# A nanobody against RNA polymerase subunit beta

The nanobody covered a surface formed by a helix, several strands and neighbouring loops, where hydrophobic side chains lay among charged ones. The target was DNA-directed RNA polymerase subunit beta from Pseudonocardiaceae, possibly a single domain of it.

Target sequence: MTTSTTGDPATRSDSTPEERCAFYRNEYCLPAAVDPVARRIVLPMGGLVGAVSMPHDLGRRVLAGLRVRMLAGPVIERPHTGRWTFITGPGHKPNEAVFADLLRFGASVAPLGDHIVLPSPDDERLGLWRWERKPTARGDFPPQSAVIATTRAMATSAAR

Starting nanobody: QVQLQESGGGLVQAGGSLRLSCTTSGFTFSSNIVSWFRQAPGEEREFVGAIDWRVGATDYADSVKGRFTISRDNAKNTFYLQMNSLKTEDTAVYYCAKGGFDGSPYDAGDVDYWGQGTQVTVSS

Predicted complex (target, then binder):
């Protein structure tokens, strides 16, 4: 018997949440877990990874800027809110001036101890969360400071 | 479960002051952004201001900047909207609001949790 499998297991629509989560842990080095009640894949924010969210239009400019600097990392889109979430290395201590800028730009740094949702097969099929840019093998995440600095630069140049 | 409750509304003459409170429960003490919105009859809910609990950073709508101040009291899980130099156009139901990390604090459509609202009436 032959089984037809196409593409990256992280994109297969017939994967279970557990299978997809294991792929994220093993191949992308994301410390993901399945929330057993919601049946969603979550990524805890802490000592290994952080996240920065922003509106889609700003996100496109930030991603382009990061690509030029060879610092582009994974990006998740939530189509319902029109927002992108950038996965980064671990965050630093809060800085009031930086967080005030991010607030004005509609951007936010994920709080320590919170989680973000990673796309499960069901989420992708239903259009709830999807990868805008998938992680590469061995999960090289840009420094959070680089994503924040690029966000501030691109938001200021765009005049909102 | 997240709960928000406003208090402190009432009738005040133009030029006066009023302080609203929003008591919060059911989310972690890791700081999040919480917002104030207002709605006059027949109008959409309008952004008033927001605070990032982590550092106390604030931002305000242009129509209230310099007159309204948001502050917090983490020990009481409460944040405040101090409204000074009130004008008749400030008359509205005021709501405190919270969305998720992946929503905008400026957009009523991204709000996950609303309080019940408190009426502020500014007489001339």
């Amino acid at each position: 018997m032959t089984t037809s499998t196409t593409g990256d297991p992280a994109t297969r629509s017939d994967s279970t949440p557990e299978e997809r989560c294991a792929f994220y842990r093993n191949e992308y080095c994301l410390p993901a877990a399945v929330d057993p009640v919601a049946r969603r894949i979550v990524l805890p924010m802490g000592g290994l990874v952080g996240a920065v969210s922003m509106p889609h239009d700003l996100g496109r400019r930030v991603l382009a800027g990061l690509r030029v600097r060879m610092l582009a990392g994974p990006v998740i889109e939530r189509p319902h809110t029109g927002r992108w979430t950038f996965i980064t290395g671990p965050g630093h201590k809060p800085n009031e001036a930086v967080f005030a800028d991010l607030l004005r730009f509609g951007a936010s740094v994920a709080p320590l101890g919170d989680h973000i949702v990673l796309p499960s097969p069901d989420d992708e099929r239903l259009g709830l969360w999807r990868w805008e840019r998938k992680p590469t093998a061995r999960g090289d995440f840009p420094p959070q400071s680089a994503v924040i600095a690029t966000t501030r630069a691109m938001a200021t140049s765009a005049a909102r | 479960q997240v709960q928000l409750q406003e208090s402190g509304g009432g009738l005040v003459q133009a030029g006066g002051s009023l302080r609203l409170s929003c008591t919060t429960s059911g989310f972690t003490f890791s700081s999040n952004i919480v917002s104030w919105f207002r709605q006059a009859p027949g109008e959409e809910r309008e952004f008033v201001g927001a605070i990032d609990w982590r550092v106390g950073a604030t931002d305000y709508a242009d129509s209230v900047k310099g007159r309204f101040t948001i502050s917090r009291d983490n020990a009481k899980n409460t944040f405040y909207l101090q409204m000074n130099s009130l004008k008749t156009e400030d008359t509205a139901v005021y709501y405190c609001a919270k969305g998720g990390f992946d929503g905008s604090p400026y957009d009523a459509g991204d709000v996950d949790y609303w309080g019940q609202g408190t009426q502020v009436t500014v007489s001339s």

All interfaces were generated by a model, and effects on binding were predicted from them, not measured. Each trial applied one or two swaps to the baseline, the best design so far. Numbering is sequential along each chain and follows no antibody scheme.

## CDR2 and the middle of CDR3

Trial 1 combined Asp59Tyr and Phe101Tyr. In the binder's CDR2 loop, Asp59 rested on the target's Leu103 and Arg104. In CDR3, Phe101 nestled among target residues including Val52, Ser53, Thr85, Val109 and Ile116. The pair was predicted to diminish binding sharply. No reliable pose emerged. An added hydroxyl may have suited that partly hydrophobic pocket poorly, but neither swap was tested alone.

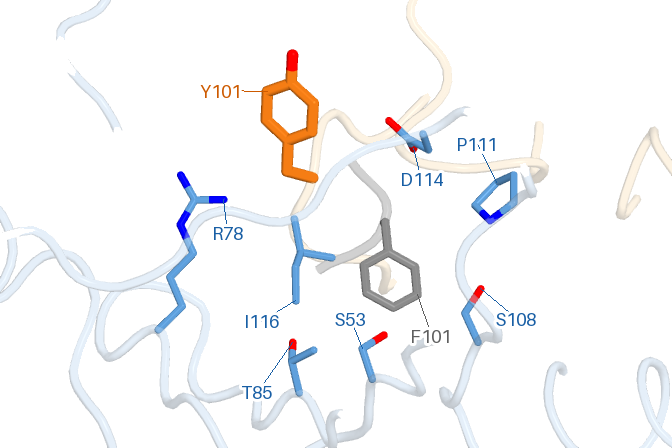
Phe101Tyr laid onto the baseline pose, with the old side chain gray, the new one orange, and target residues including Ser53, Thr85 and Ile116 blue. These views use one predicted model apiece and draw its polar contacts as dashes; the text goes by what most predictions agree on, which may be fewer bonds.

Trial 2 made the swap Arg54Val, at an arginine that leaned on the target's Phe99 and hydrogen-bonded to the backbone of its Val109. By the model, the variant was far less likely to bind. It could not be placed with confidence, plausibly because valine lacks both the reach and the side-chain hydrogen-bond donors of arginine.

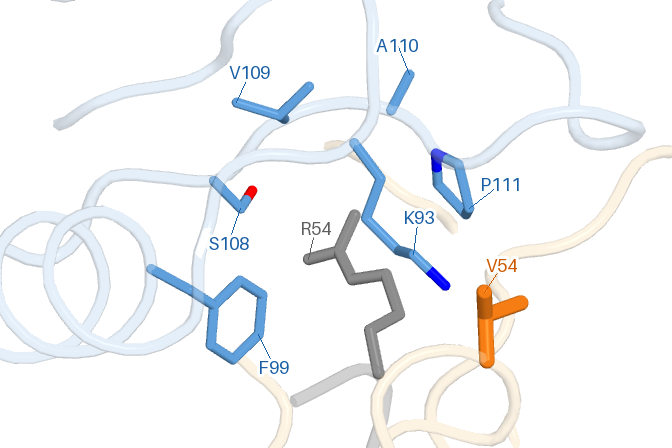
Arg54Val near the target's Phe99 and Val109.

Trial 3 paired Ala50Gly with Asp102Glu. The alanine grazed the target's Leu103, while the aspartate formed a salt bridge with target Arg78 and backbone hydrogen bonds to Thr81 and Arg83. The swaps were predicted to be severely damaging, and the pose was uncertain. Glutamate may have carried the charge too far out, or glycine may have loosened CDR2.

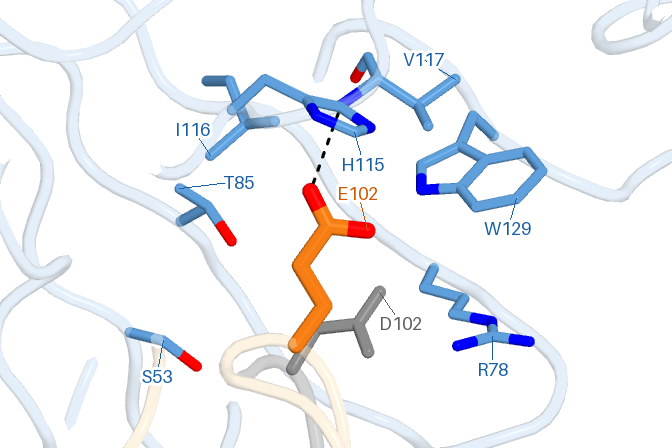
Asp102Glu with the target's Arg78, Thr85 and Trp129.

Trial 4, Phe101Pro, replaced the ring that sat among the target's Val52, Thr85, Val109 and Ile116. It was predicted to boost binding greatly and became the baseline. Proline kept the backbone hydrogen bond to target Ser53 and lay against Ala110 and Asp114. The binder's Asp102 lost its packing on target Arg78 and its backbone bond to Thr81. The contacts alone did not explain the gain; proline's restricted backbone may have held CDR3 in a suitable shape.

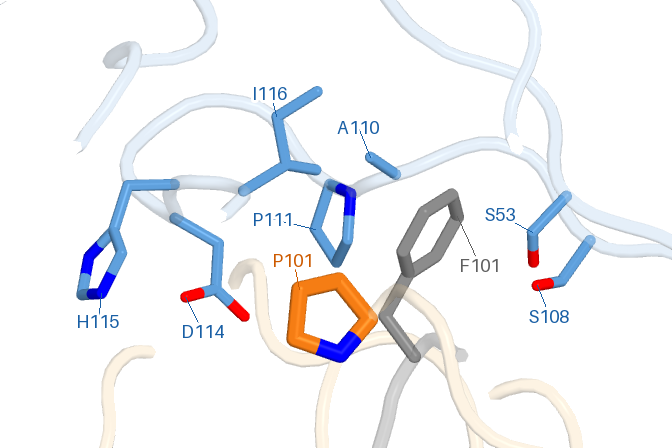
Phe101Pro beside the target's Ser53, Ala110 and Asp114.

## Around the target's helix

Trial 5 introduced Asp52Trp and Arg54Ser. The aspartate only brushed the target's Phe99, whereas the arginine contacted its Pro94, Phe99 and Val109 backbone. The model made this design much less likely to bind and offered no dependable pose. Either the added bulk or the missing arginine could have been responsible.

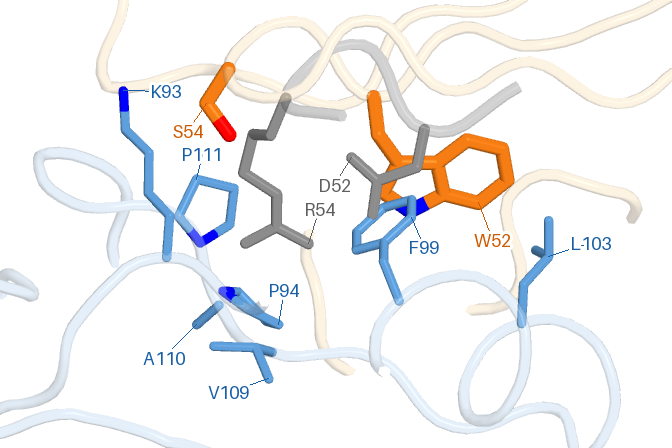
Arg54Ser and Asp52Trp near the target's Pro94, Phe99 and Val109.

In trial 6, Ser31Met changed a CDR1 residue lightly touching target Pro111, and Val55Met changed one set against target Pro94 and Glu96. Predicted binding diminished steeply. The new contacts were unresolved, though a long, flexible methionine may have fitted poorly where compact valine had been.

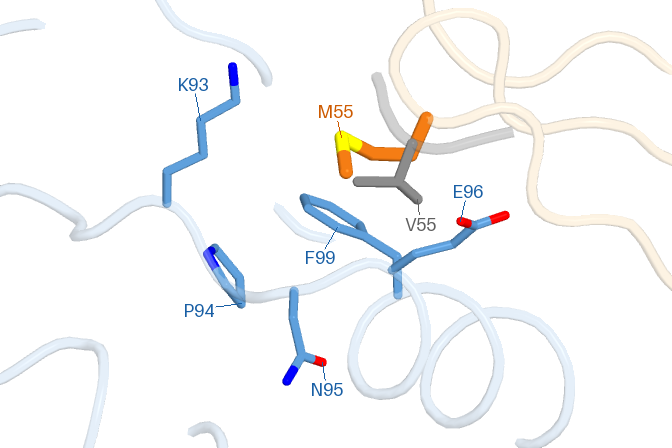
Val55Met with the target's Pro94, Glu96 and Phe99.

Trial 7 joined Ala57Trp to Asp59Phe, at positions facing Ala100 and Leu103 of the target's helix, respectively. Together they were predicted to be highly damaging. The model settled on no clear arrangement, perhaps because two aromatic rings needed more room than the helix left.

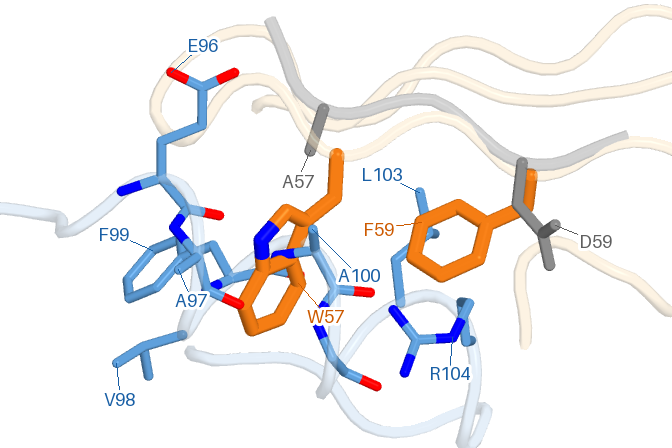
Ala57Trp and Asp59Phe laid onto the baseline pose, by the target's Ala100, Leu103 and Arg104.

Trial 8 tested Pro105Phe with Asp110Leu. The proline skimmed target Leu103, and the aspartate lay against target Thr81. This variant was far less likely to bind, by the model, and its placement was unreliable. Losing either a backbone constraint or a charge might have unsettled CDR3.

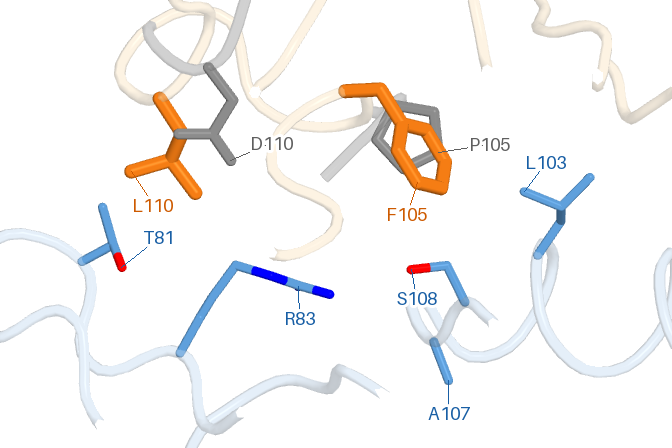
Asp110Leu and Pro105Phe with the target's Thr81, Arg83 and Leu103.

Trial 9 took Asp52Trp alone, replacing a marginal contact with target Phe99. The swap was predicted to diminish binding greatly, even with the binder's Arg54 present. No trustworthy pose was found. Tryptophan may have crowded its neighbours, or the aspartate may have helped shape CDR2.

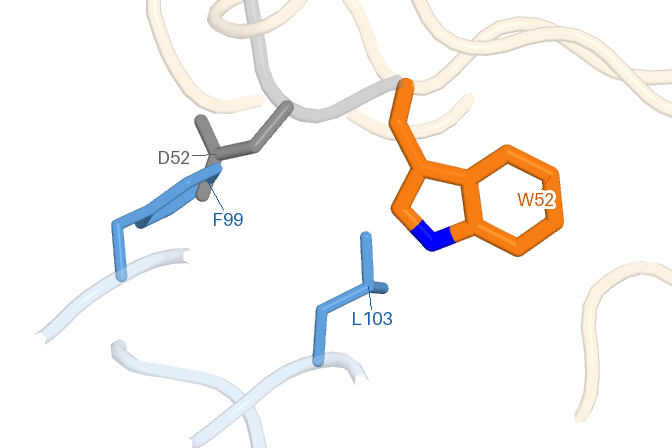
Asp52Trp near the target's Phe99 and Leu103.

Trial 10 combined Ala50Leu, at the fringe of target Leu103, with Ser104Arg, where serine rested on target Arg83. The combination was predicted to be very damaging and gave no interpretable contacts. Repulsion between the arginines was one possible cause, and crowding by leucine another.

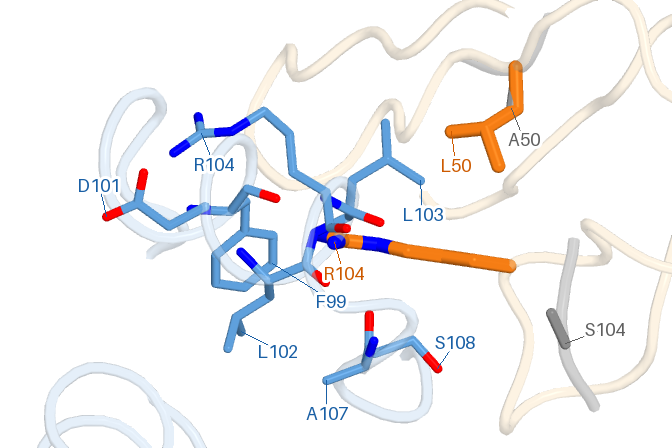
Ser104Arg and Ala50Leu laid onto the baseline pose, near the target's Phe99, Leu103 and Arg104.

## The flanks of CDR3

Trial 11 brought in Gly99Ile and Gly100Leu, replacing glycines that had no consistent target contact. The pair was predicted to be advantageous and joined Phe101Pro in the baseline. Isoleucine made no steady contact either, and leucine just reached target Arg78. Nearby, the binder's Lys98 gained a salt bridge to target Asp114, its Pro101 traded target Ala110 for His115, and its Asp102 met target Thr85. Replacing flexible glycines may have steadied the loop and positioned these neighbours, although the two swaps were never separated.

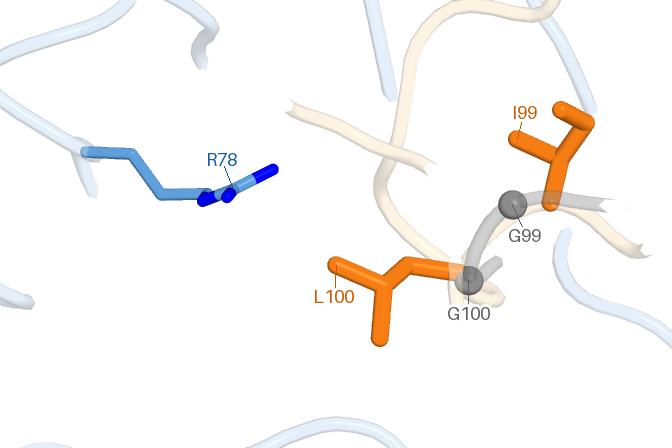
Gly100Leu and Gly99Ile with the target's Arg78.

Trial 12, Gly109Asp, changed a glycine in faint contact with target Arg78. It was predicted to be tolerated, with essentially unchanged binding, and was not carried forward. The aspartate only grazed the target's Arg78, His80 and Thr81, probably too loosely for its charge to help.

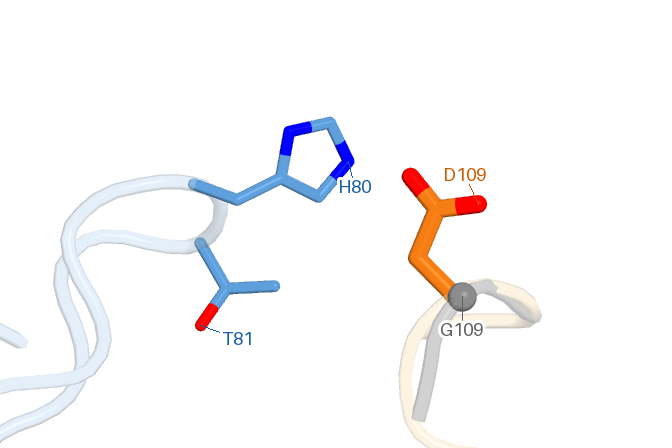
Gly109Asp beside the target's His80 and Thr81.

## CDR2 and the target's Pro94 and Val109

Trial 13 applied Arg54Ser by itself. The arginine lay across the target's Pro94, Phe99 and Val109, still bonded to the Val109 backbone. By the model, binding became far less likely. The pose was uncertain; serine can donate a hydrogen bond but was presumably too short to make this one.

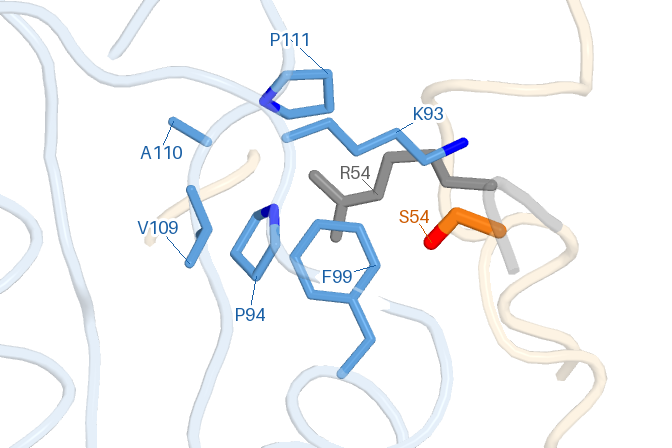
Arg54Ser with the target's Pro94, Phe99 and Val109.

Trial 14 changed the same arginine through Arg54Lys and added Ser104Asp at the contact with target Arg83. The swaps were predicted to diminish binding heavily, leaving no convincing pose. Lysine kept the charge but may not have replaced arginine's flat, hydrogen-bonding guanidinium group. The aspartate could also have contributed, despite its positive neighbour.

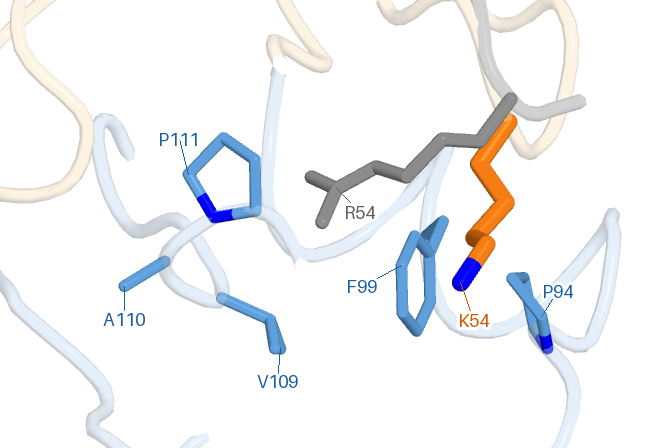
Arg54Lys laid onto the baseline pose, by the target's Pro94, Phe99 and Val109.

Trial 15 repeated Asp52Trp on the newer baseline, where the aspartate lightly touched target Phe99 and Leu103. It was predicted to be damaging, though less drastically than in trial 9. The binder shifted, with tryptophan only brushing target Leu103, and binder Asn32 gained a hydrogen bond to target Asp114. The binder's Arg54 moved its hydrogen bond from the target's Val109 backbone to that of Pro94 and approached the target's positive Lys93. Both it and binder Val55 stopped packing against Pro94. The cost therefore seemed indirect, arising from displaced neighbours.

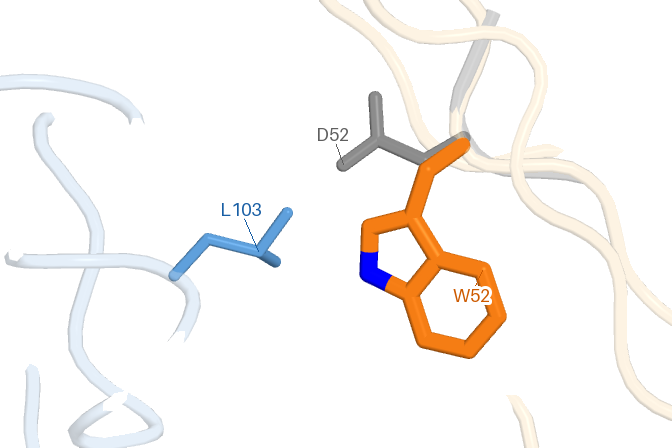
Asp52Trp by the target's Leu103, with the baseline binder laid onto the new pose.

Trial 16 made the swap Thr58Leu, at a residue scarcely touching target Leu103. The variant was much less likely to bind, by the model. Leucine found no steady contact, and the pose shifted. The binder's Arg54 again neared target Lys93 and lost its bond to Val109, and both it and Val55 came off target Pro94. New packing of binder Leu100 against target Val117 and Trp129 apparently could not compensate.

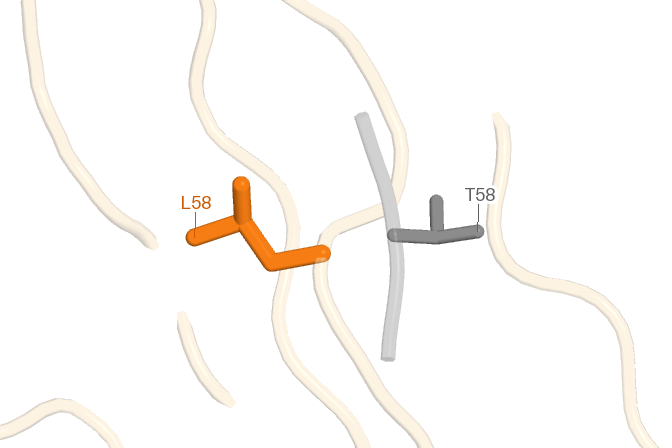
Thr58Leu with the baseline binder laid onto the new pose and no target residue close enough to draw.

Trial 17 paired Ser30Gly, at a position without steady target contact, with Arg54Tyr, at the contact with target Pro94, Phe99 and Val109. The pair was predicted to be severely damaging, and no firm pose resulted. Tyrosine probably could not reproduce arginine's geometry, although an effect of the glycine was not excluded.

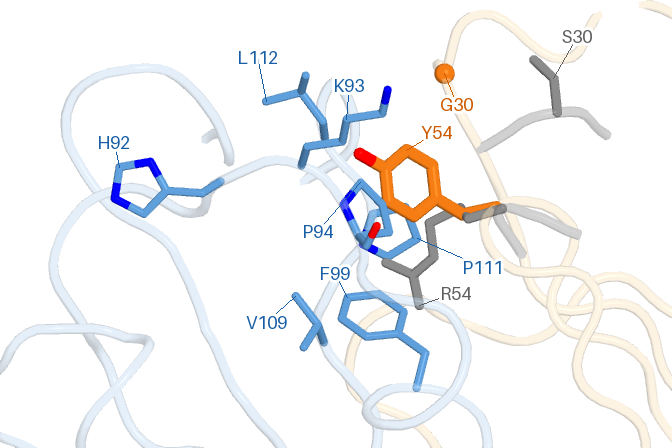
Arg54Tyr and Ser30Gly laid onto the baseline pose, near the target's Pro94, Phe99 and Pro111.

## The whole interface

The best design came from trial 11 and carried Gly99Ile, Gly100Leu and Phe101Pro. By the model, it was far more likely to bind than the starting nanobody, and its interface was predicted with confidence.

Final nanobody: QVQLQESGGGLVQAGGSLRLSCTTSGFTFSSNIVSWFRQAPGEEREFVGAIDWRVGATDYADSVKGRFTISRDNAKNTFYLQMNSLKTEDTAVYYCAKILPDGSPYDAGDVDYWGQGTQVTVSS

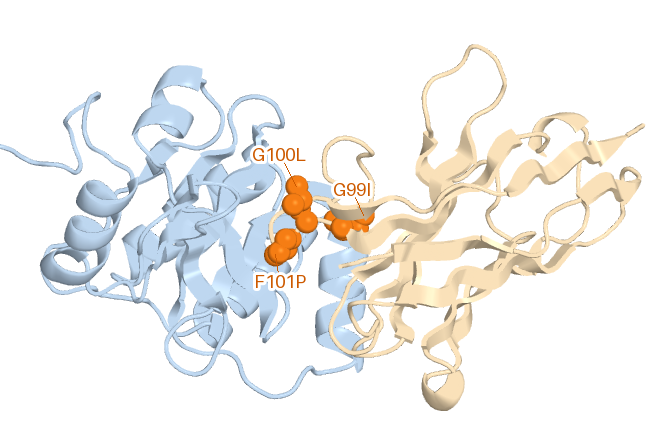
The final complex, with the target pale blue, the binder pale orange, and the side chains from Gly99Ile, Gly100Leu and Phe101Pro as orange spheres.

## What this target wanted from a binder

In CDR2, the predictions favored arginine at 54, spanning the target's Pro94 and Phe99 and bonding to its Val109 backbone. Every variant without it fared far worse. Compact neighbours completed this patch: binder Val55 by target Pro94, Glu96 and Phe99, Ala57 by target Ala100, and Asp59 by target Leu103.

In CDR3, they favored proline at 101 and the isoleucine and leucine pair at 99 and 100, probably for loop shape. Polar contacts surrounded these residues. The binder's Lys98 and Asp110 formed salt bridges with target Asp114 and Arg78, respectively. Its Asp102 hydrogen-bonded to target Arg83 and Trp129, and its Tyr106 to the backbone of target Leu103.

The predictions argued against tryptophan at binder position 52, leucine at 58 and, from paired swaps only, larger residues at 50, 55, 57 and 59. Even CDR2 residues that hardly touched the target were best kept small, apparently because extra bulk could displace the binder's Arg54.